The target is the VRR-NUC domain-containing protein from Thiolapillus sp., shown here as a sequence that may be one domain of it: MRESTFEAKFGKMVKKLGGLSYKWVSPGNAGVPDRIVFFPPSTRIGETLVEGIWFVELKSTKGRLTPRQRHQHDRLRQRGARVLTLWPDTHQYVPVSLQFLKAVCLCKARMWLKVNTATTPRTKLLYADMCTSIEEVETDANN
The binder is a 63-residue minibinder, and its starting sequence was: MTRAEELTDQIPDTFNEIIAIGEKMDAVPEDSPESKKLEKEFRKKQAIMLKDLRELLKIFKSQ

Predicted structure:
Amino acid sequence: MRESTFEAKFGKMVKKLGGLSYKWVSPGNAGVPDRIVFFPPSTRIGETLVEGIWFVELKSTKGRLTPRQRHQHDRLRQRGARVLTLWPDTHQYVPVSLQFLKAVCLCKARMWLKVNTATTPRTKLLYADMCTSIEEVETDANN
Amino acid sequence: MTRAEELTDQIPDTFNEIIAIGEKMDAVPEDSPESKKLEKEFRKKQAIMLKDLRELLKIFKSQ
């Protein structure tokens, strides 16, 4: 699927949930995410809260993050930004909302580990291992 | 409900269970029998979540 077609499907999903999806650029700062997405308070997909602000990079089916994009996404995450990367589902009966929900759940796991300072050393190790395992699964799926 | 929809509903629930186990682990002594039991439960739920995530991603690739 072409990136522009995926952007249209994604925008429809955001609008249906009452959100805003704005394309943005930062001149001189190549690799920032394509979009800033805003969902109202208490917005849910199923039982999962998806409210708030998300930085979203949309890729074509064969698209990959460039080194510049990886760098900029890491800089944003280090400052508490929720940064997602989504690839299109090439099958028309899997909704974009389900793809987004998966990405949200994984992002929340990574952010929760980063901000939880009350975690014991052993529990912190388990959460870090879980984040690594999730990243490996996502990486394998995109090969 | 499709299999992809079932997994998308289930994965957040399994994740919340894992976090709840982690919170219980923080409430007990790190070397205690209770902590070791909870860690075993944590890894069991983690394995389930990762298996479900792999299945979901395979559905996306094959369909």
Every structure and every binding outcome that follows was computed from predicted models, and nothing was measured in the laboratory.

## Variant 1: Leu57Val

The template here was the starting design, and the first substitution was Leu57Val, in the binder's second helix. Predicted binding was reduced, so the template stayed as it was. In the template, Leu57 rested against the target's Val137 and Ala141, two nonpolar residues on a target helix. The model could not settle on a position for Val57, so no contacts can be read for it with confidence. Both side chains are greasy, but valine is shorter, and it may simply have filled this nonpolar spot less well.

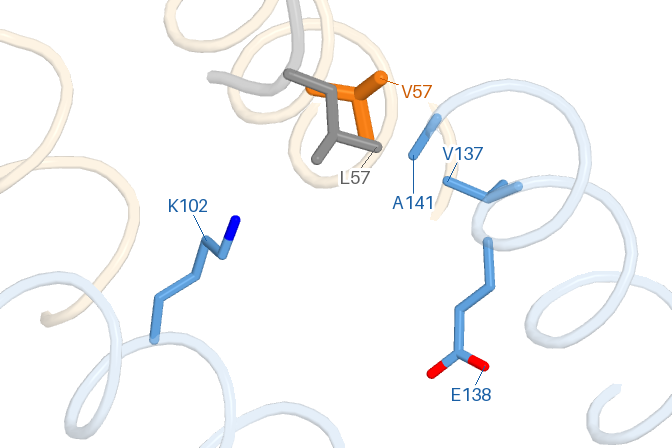
Leu57Val in close-up, with the old side chain in gray, the new one in orange and the target's residues, including Val137 and Ala141, in blue. In every panel, a dashed line is a polar contact in that particular model; the description keeps to bonds found in a majority of the models.

## Variant 2: Glu30Phe

Glu30 sat in the loop between the binder's two helices, and the substitution was Glu30Phe. Predicted binding went down, and the template was kept. Glu30 had used its side chain to hydrogen-bond the backbone of the target's Arg122, while also lying against that residue. Phe30 still lay against Arg122, but the hydrogen bond was gone, as phenylalanine has no polar group to make one. Elsewhere, the binder's Ile11 picked up a contact with the target's Cys105, and Phe15 gained Lys108 and Trp112. Those extra contacts did not rescue the prediction, and the lost hydrogen bond is a likely part of the reason.

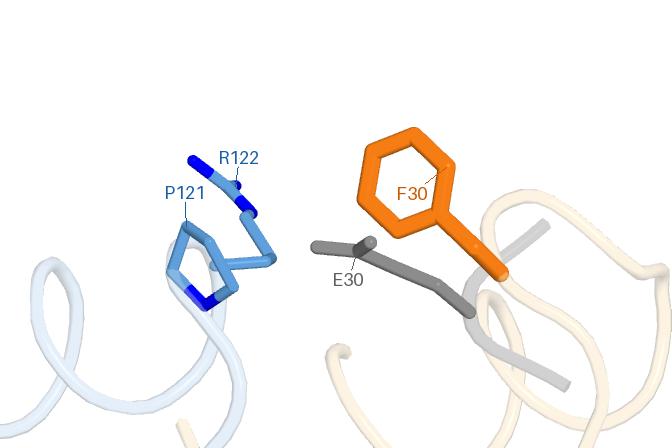
Glu30Phe in close-up, with the target's Pro121 and Arg122.

## Variant 3: Pro12Met

Next came Pro12Met, in the first helix. Predicted binding was improved, and this variant became the new template. Pro12 had made no lasting contact with the target. Met12 reached the target's Cys107 and packed against it. Further along the same helix, the backbone of Glu23 also formed a hydrogen bond to the target's Tyr127. A long, flexible, nonpolar side chain probably suited this spot because it could cover target surface that proline had left untouched.

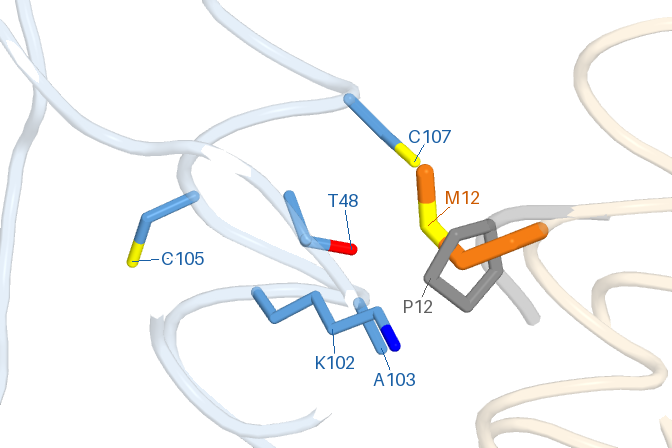
Pro12Met in close-up, with the target's Cys107 and nearby residues including Ala103 and Cys105.

## Variant 4: Gln46Gly

This substitution, Gln46Gly, fell in the middle of helix 2. Predicted binding was essentially unchanged, and the template was not replaced. Gln46 had made hydrogen bonds to the target's Asp129 and Ser133 and had packed on Met130. Glycine, with no side chain to offer, kept only a glancing contact with Met130. At the far end of the binder, Gln63 also let go of the target's Tyr93. On paper that is a lot to lose, and the contacts do not explain why the prediction held steady. The plainest reading is that the hydrogen bonds of Gln46 contributed little.

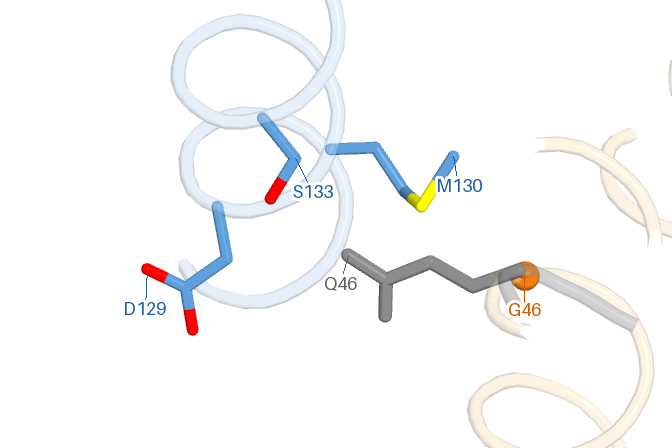
Gln46Gly in close-up, with the target's Asp129, Met130 and Ser133.

## Variant 5: Glu30Gln

Here we return to the loop, this time with Glu30Gln. Predicted binding was about the same, and the template carried on. Glu30 had touched the target's Pro121 and Arg122 and hydrogen-bonded the backbone of Arg122. Gln30 kept that hydrogen bond and the packing on Arg122, though it lost Pro121. In the first helix, Ile11 gained a contact with the target's Ala103. Glutamine is close to glutamate in size and still polar, but it carries no charge. Set beside the phenylalanine variant, this suggests that polarity mattered more at position 30 than negative charge.

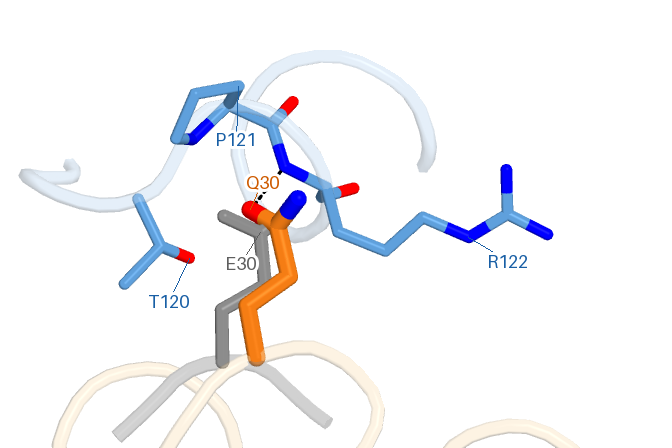
Glu30Gln in close-up, with the target's Thr120, Pro121 and Arg122.

## Variant 6: Phe42Asp

The substitution was Phe42Asp, in the second helix. Predicted binding was strongly reduced, and the template stayed put. Phe42 had packed against the target's Leu126 and Tyr127, and Asp42 kept only Leu126. The disturbance spread to helix 1: Asn16 lost its hydrogen bond to the target's Arg110, Ile19 swapped Met111 for Tyr127, and Glu23 lost its backbone hydrogen bond to Tyr127. New contacts from Met25 to Arg122 and from Asp26 to Thr123 did not make up for this. The likely reason is that a small, charged side chain was a poor replacement for a large aromatic one against a nonpolar residue such as Leu126.

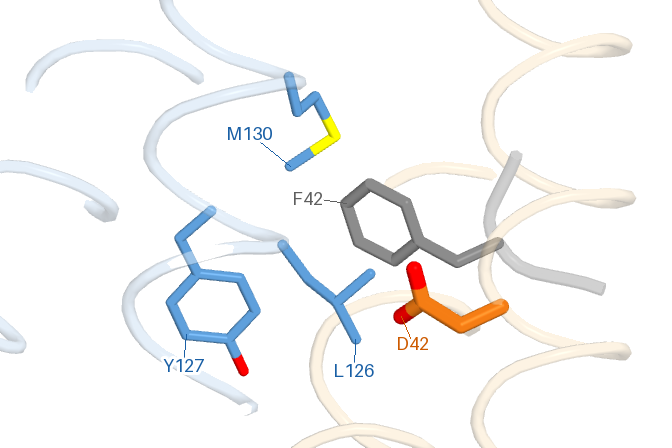
Phe42Asp in close-up, with the target's Leu126, Tyr127 and Met130.

## Variant 7: Gln63Ala

Gln63Ala changed the very last residue of the binder. Predicted binding was unchanged, and the template was retained. Gln63 had lain against the target's Tyr93, with its backbone hydrogen-bonded to that residue. Ala63 made no lasting contact at all. Since losing the whole interaction cost nothing in the prediction, this end of the chain probably added little.

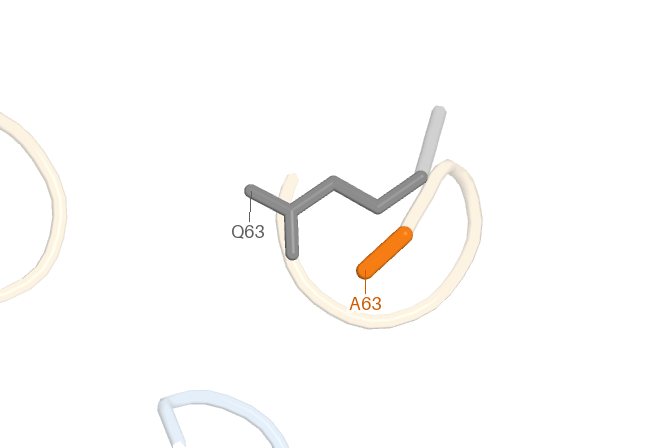
Gln63Ala in close-up, with the old binder laid onto the new pose and no target residue close enough to be drawn.

## Variant 8: Lys61Glu

Two residues earlier, near the end of helix 2, the substitution was Lys61Glu. Predicted binding was reduced, and the template was left alone. The side chain of Lys61 had hydrogen-bonded the backbone of the target's Ala141 and packed on the same residue. Glu61 held on to neither contact. The swap also turned a positive charge into a negative one close to the target's Asp140, so repulsion may have helped to push the side chain away.

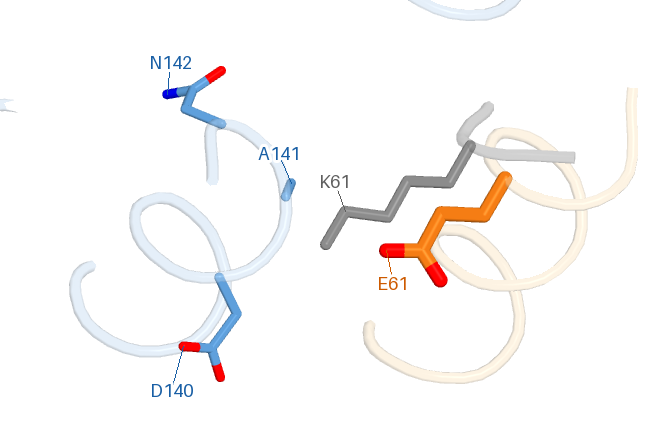
Lys61Glu in close-up, with the target's Asp140, Ala141 and Asn142.

## Variant 9: Phe15Leu

Back in helix 1, the substitution was Phe15Leu. Predicted binding was improved, and the variant was taken forward as the template, now carrying Met12 and Leu15. Position 15 itself looked much the same: both side chains packed on the target's Cys107, Arg110 and Met111. The differences lay around it. Glu5 gained a salt bridge with the target's Arg44, Thr8 a hydrogen bond to Gln99, and Met12 a contact with Leu106. Against that, Glu23 lost its backbone hydrogen bond to Tyr127, Met49 lost Cys107, and Gln63 lost Tyr93. Perhaps the less bulky leucine allowed the start of the helix to settle better on the target, though the contacts cannot prove it.

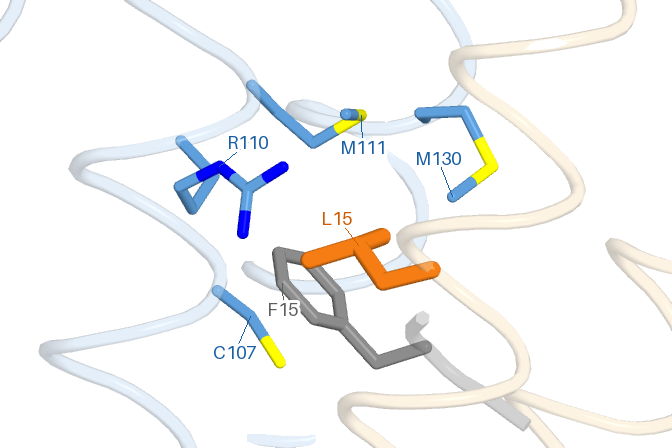
Phe15Leu in close-up, with the target's Cys107, Arg110, Met111 and Met130.

## Variant 10: Ile19Phe

One helical turn further on, the substitution was Ile19Phe. Predicted binding was reduced, and the template did not change. Ile19 had packed on the target's Met111 and Lys114, with its backbone hydrogen-bonded to Tyr127. Phe19 touched more of the target, adding Arg110 and Tyr127 to its packing, but the backbone hydrogen bond disappeared. So did the hydrogen bonds from Gln46 to Asp129 and Ser133. More contact did not mean a better prediction here, and the shape of the side chain may have mattered more than the amount it touched.

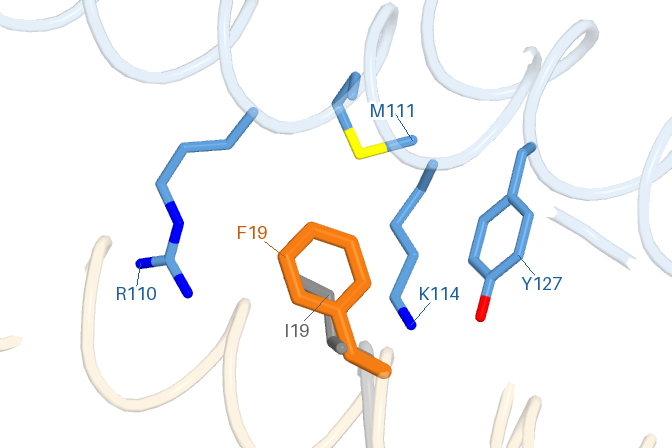
Ile19Phe in close-up, with the target's Arg110, Met111, Lys114 and Tyr127.

## Variant 11: Met12Glu

Position 12 came up again, as Met12Glu. Predicted binding dropped sharply, and methionine remained in the template. Met12 had packed on the target's Leu106, and Glu12 was still modelled against that residue. The salt bridge between the binder's Glu5 and the target's Arg44 was lost as well. The probable problem was chemical character rather than reach, because a charged side chain gains little from lying against nonpolar leucine.

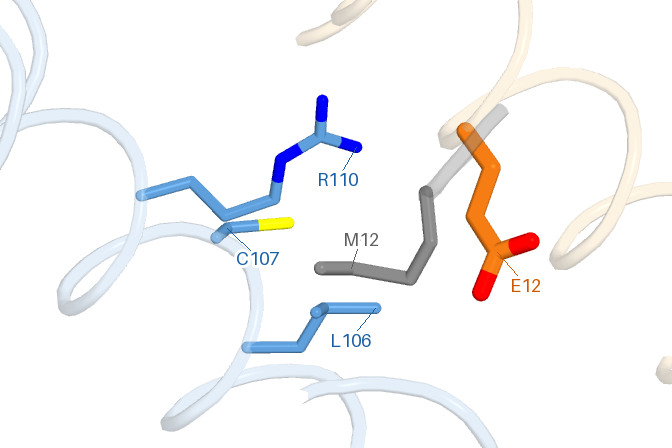
Met12Glu in close-up, with the target's Leu106, Cys107 and Arg110.

## Variant 12: Ile19Leu

A gentler-looking change at position 19 followed: Ile19Leu. Predicted binding was nonetheless greatly reduced, and the template kept its isoleucine. Leu19 held the old packing on the target's Met111 and Lys114 and added Arg110, but the backbone hydrogen bond to Tyr127 was gone. In helix 2, Phe42 lost Met130, and Gln46 lost its hydrogen bond to Ser133. Leucine and isoleucine have the same size and polarity and differ only in where they branch. Bulk alone therefore cannot explain the results at this position, and side-chain shape remains the likelier reason.

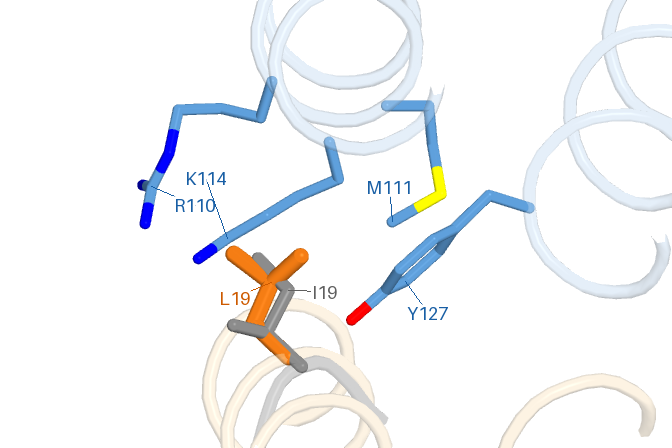
Ile19Leu in close-up, with the target's Arg110, Met111, Lys114 and Tyr127.

## Variant 13: Phe42Ala

Now Phe42Ala, at a position already seen with aspartate. Predicted binding was reduced, and the template was unaltered. By this stage Phe42 packed on the target's Leu126, Tyr127 and Met130, and Ala42 kept only Leu126. Met25, Glu30 and Ser35 all gained contacts with the target's Arg122, while Glu5 lost its salt bridge with Arg44 and Glu39 its packing on Leu126. Alanine is nonpolar but small, so it probably left much of this surface uncovered. The drop was smaller than with aspartate, which fits the idea that lost bulk hurt and added charge hurt further, although the two were compared with different templates.

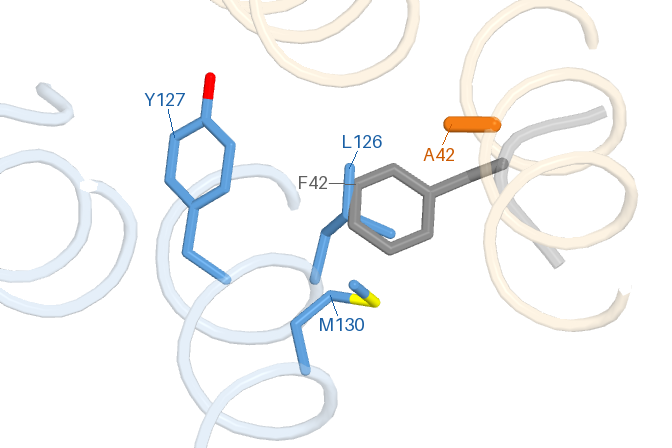
Phe42Ala in close-up, with the target's Leu126, Tyr127 and Met130.

## Variant 14: Glu5Pro

Near the start of helix 1, the substitution was Glu5Pro. Predicted binding was reduced, and the template was kept. Glu5 had formed a salt bridge with the target's Arg44. Pro5 packed on Gln99 instead. Proline has no charge with which to pair with arginine, and that loss is the simplest explanation.

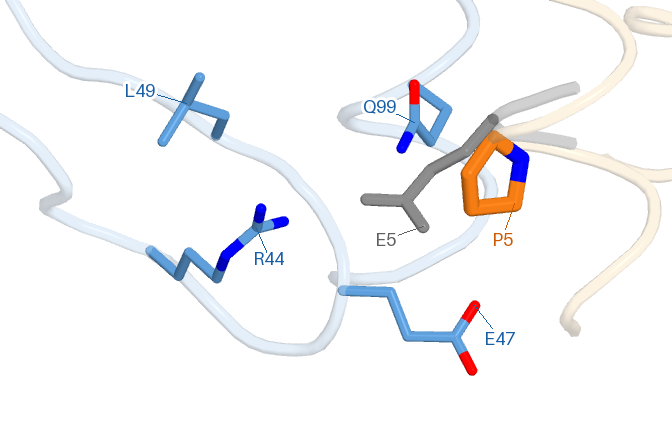
Glu5Pro in close-up, with the target's Arg44, Glu47, Leu49 and Gln99.

## Variant 15: Leu57Phe

Position 57 returned, this time with a larger side chain: Leu57Phe. Predicted binding was reduced, and leucine stayed in the template. Leu57 now packed on the target's Phe100 and Ala141, and Phe57 kept only Ala141. Nearby, Leu53 also lost Phe100, and Arg54 lost its salt bridge with Asp140. At the other end of the interface, the salt bridge from Glu5 to Arg44 went too. With both the shorter valine and the bulkier phenylalanine doing worse, leucine's size seems to suit this spot.

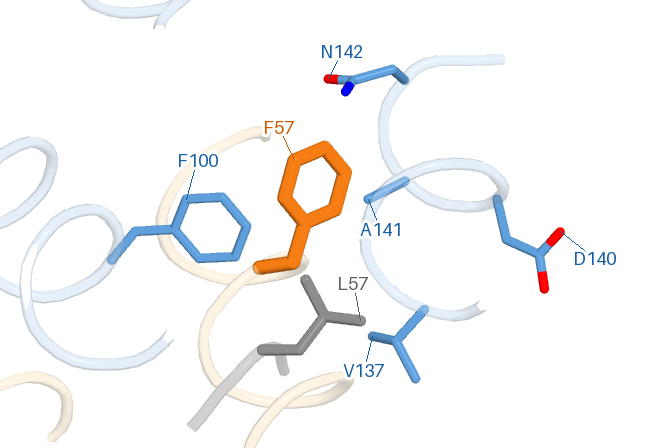
Leu57Phe in close-up, with target residues including Phe100, Asp140 and Ala141.

## Variant 16: Phe60Ala

Close to the end of helix 2, the substitution was Phe60Ala. Predicted binding was improved, and this variant became the template. Phe60 had packed on the target's Val96 and Ser97. Ala60 kept both and also touched Phe100. A smaller side chain may have let the helix sit more closely against the target here, which would explain how alanine touched more than phenylalanine did.

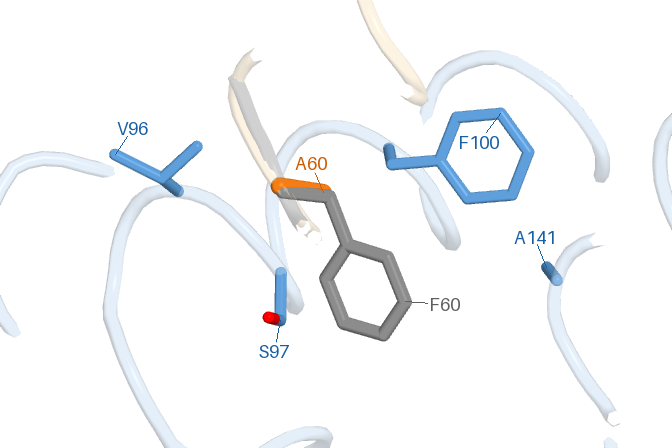
Phe60Ala in close-up, with the target's Val96, Ser97, Phe100 and Ala141.

## Variant 17: Gln46Val

Gln46Val brought a nonpolar side chain to the middle of helix 2. Predicted binding was unchanged, and the template stood. Gln46 had hydrogen-bonded the target's Asp129 and packed on Met130, and Val46 kept only the packing. Arg43 lost its salt bridge with Asp129 and Met49 its contact with Met130, while Glu30 gained Thr120. As with glycine, losing the hydrogen bond made no visible difference, so position 46 appears tolerant.

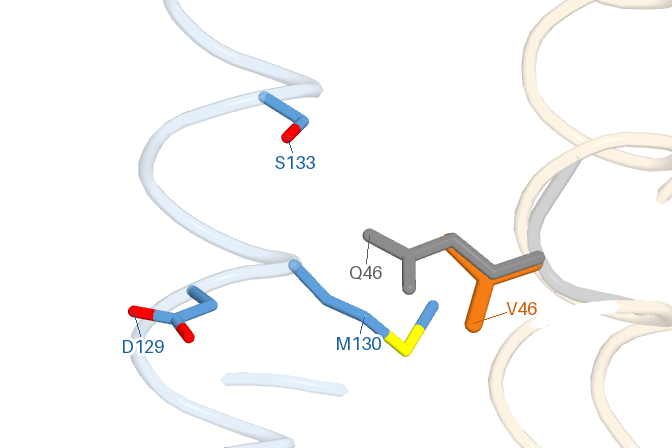
Gln46Val in close-up, with the target's Asp129, Met130 and Ser133.

## Variant 18: Lys37Arg

The substitution was Lys37Arg, at the start of helix 2. Predicted binding was unchanged, and the template was kept. Neither Lys37 nor Arg37 made a lasting contact with the target, and both carry a positive charge, so there was little reason to expect a difference.

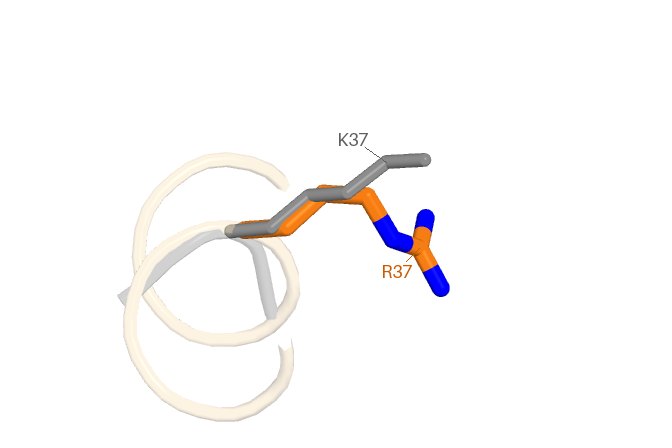
Lys37Arg in close-up, with no target residue close enough to be drawn.

## The final design

The best design overall was the Phe60Ala variant, which carried Pro12Met, Phe15Leu and Phe60Ala together. Its predicted binding was much improved over the starting design: MTRAEELTDQIMDTLNEIIAIGEKMDAVPEDSPESKKLEKEFRKKQAIMLKDLRELLKIAKSQ

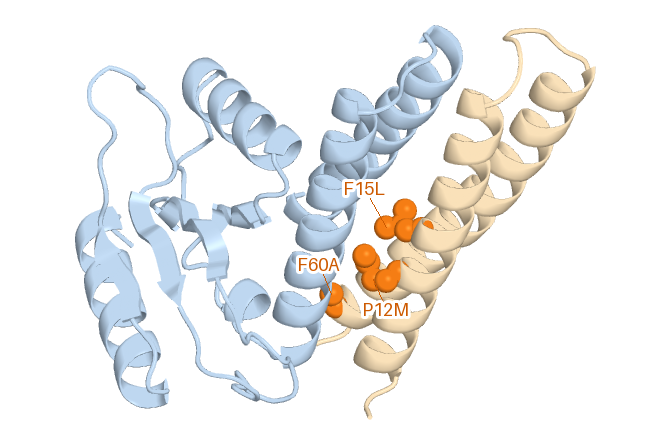
The whole final complex, with the target in pale blue, the binder in pale orange and the side chains that differ from the start as orange spheres.

## What this target wants from a binder

The predictions favor two helices that lay nonpolar side chains along the target's own helices, with polar and charged contacts around them. In helix 1, position 12 favored methionine, which packed near Leu106 and Cys107, over proline and especially glutamate. Position 15 favored leucine over phenylalanine. Position 19 favored isoleucine, and even leucine was a poor substitute.

In helix 2, position 42 called for a large aromatic side chain against Leu126, Tyr127 and Met130; alanine was too small and aspartate worse still. Position 57 favored leucine beside Phe100 and Ala141, over both valine and phenylalanine. Position 60 favored small alanine, so bulk is best avoided there.

Among the polar positions, Glu5 was worth keeping opposite Arg44, at least in preference to proline, and Lys61 was favored over glutamate near Asp140 and Ala141. Position 30 wanted a side chain able to hydrogen-bond the backbone of Arg122, and glutamate and glutamine served equally well. Positions 46 and 63 tolerated the changes seen here, as did 37 with its one conservative swap, so they offer room for other needs.

Some modelled contacts were never varied, including those of Asp26 with Thr119, Thr120 and Thr123, and of Glu39 with Arg122. They look sensible, but their importance remains an open question.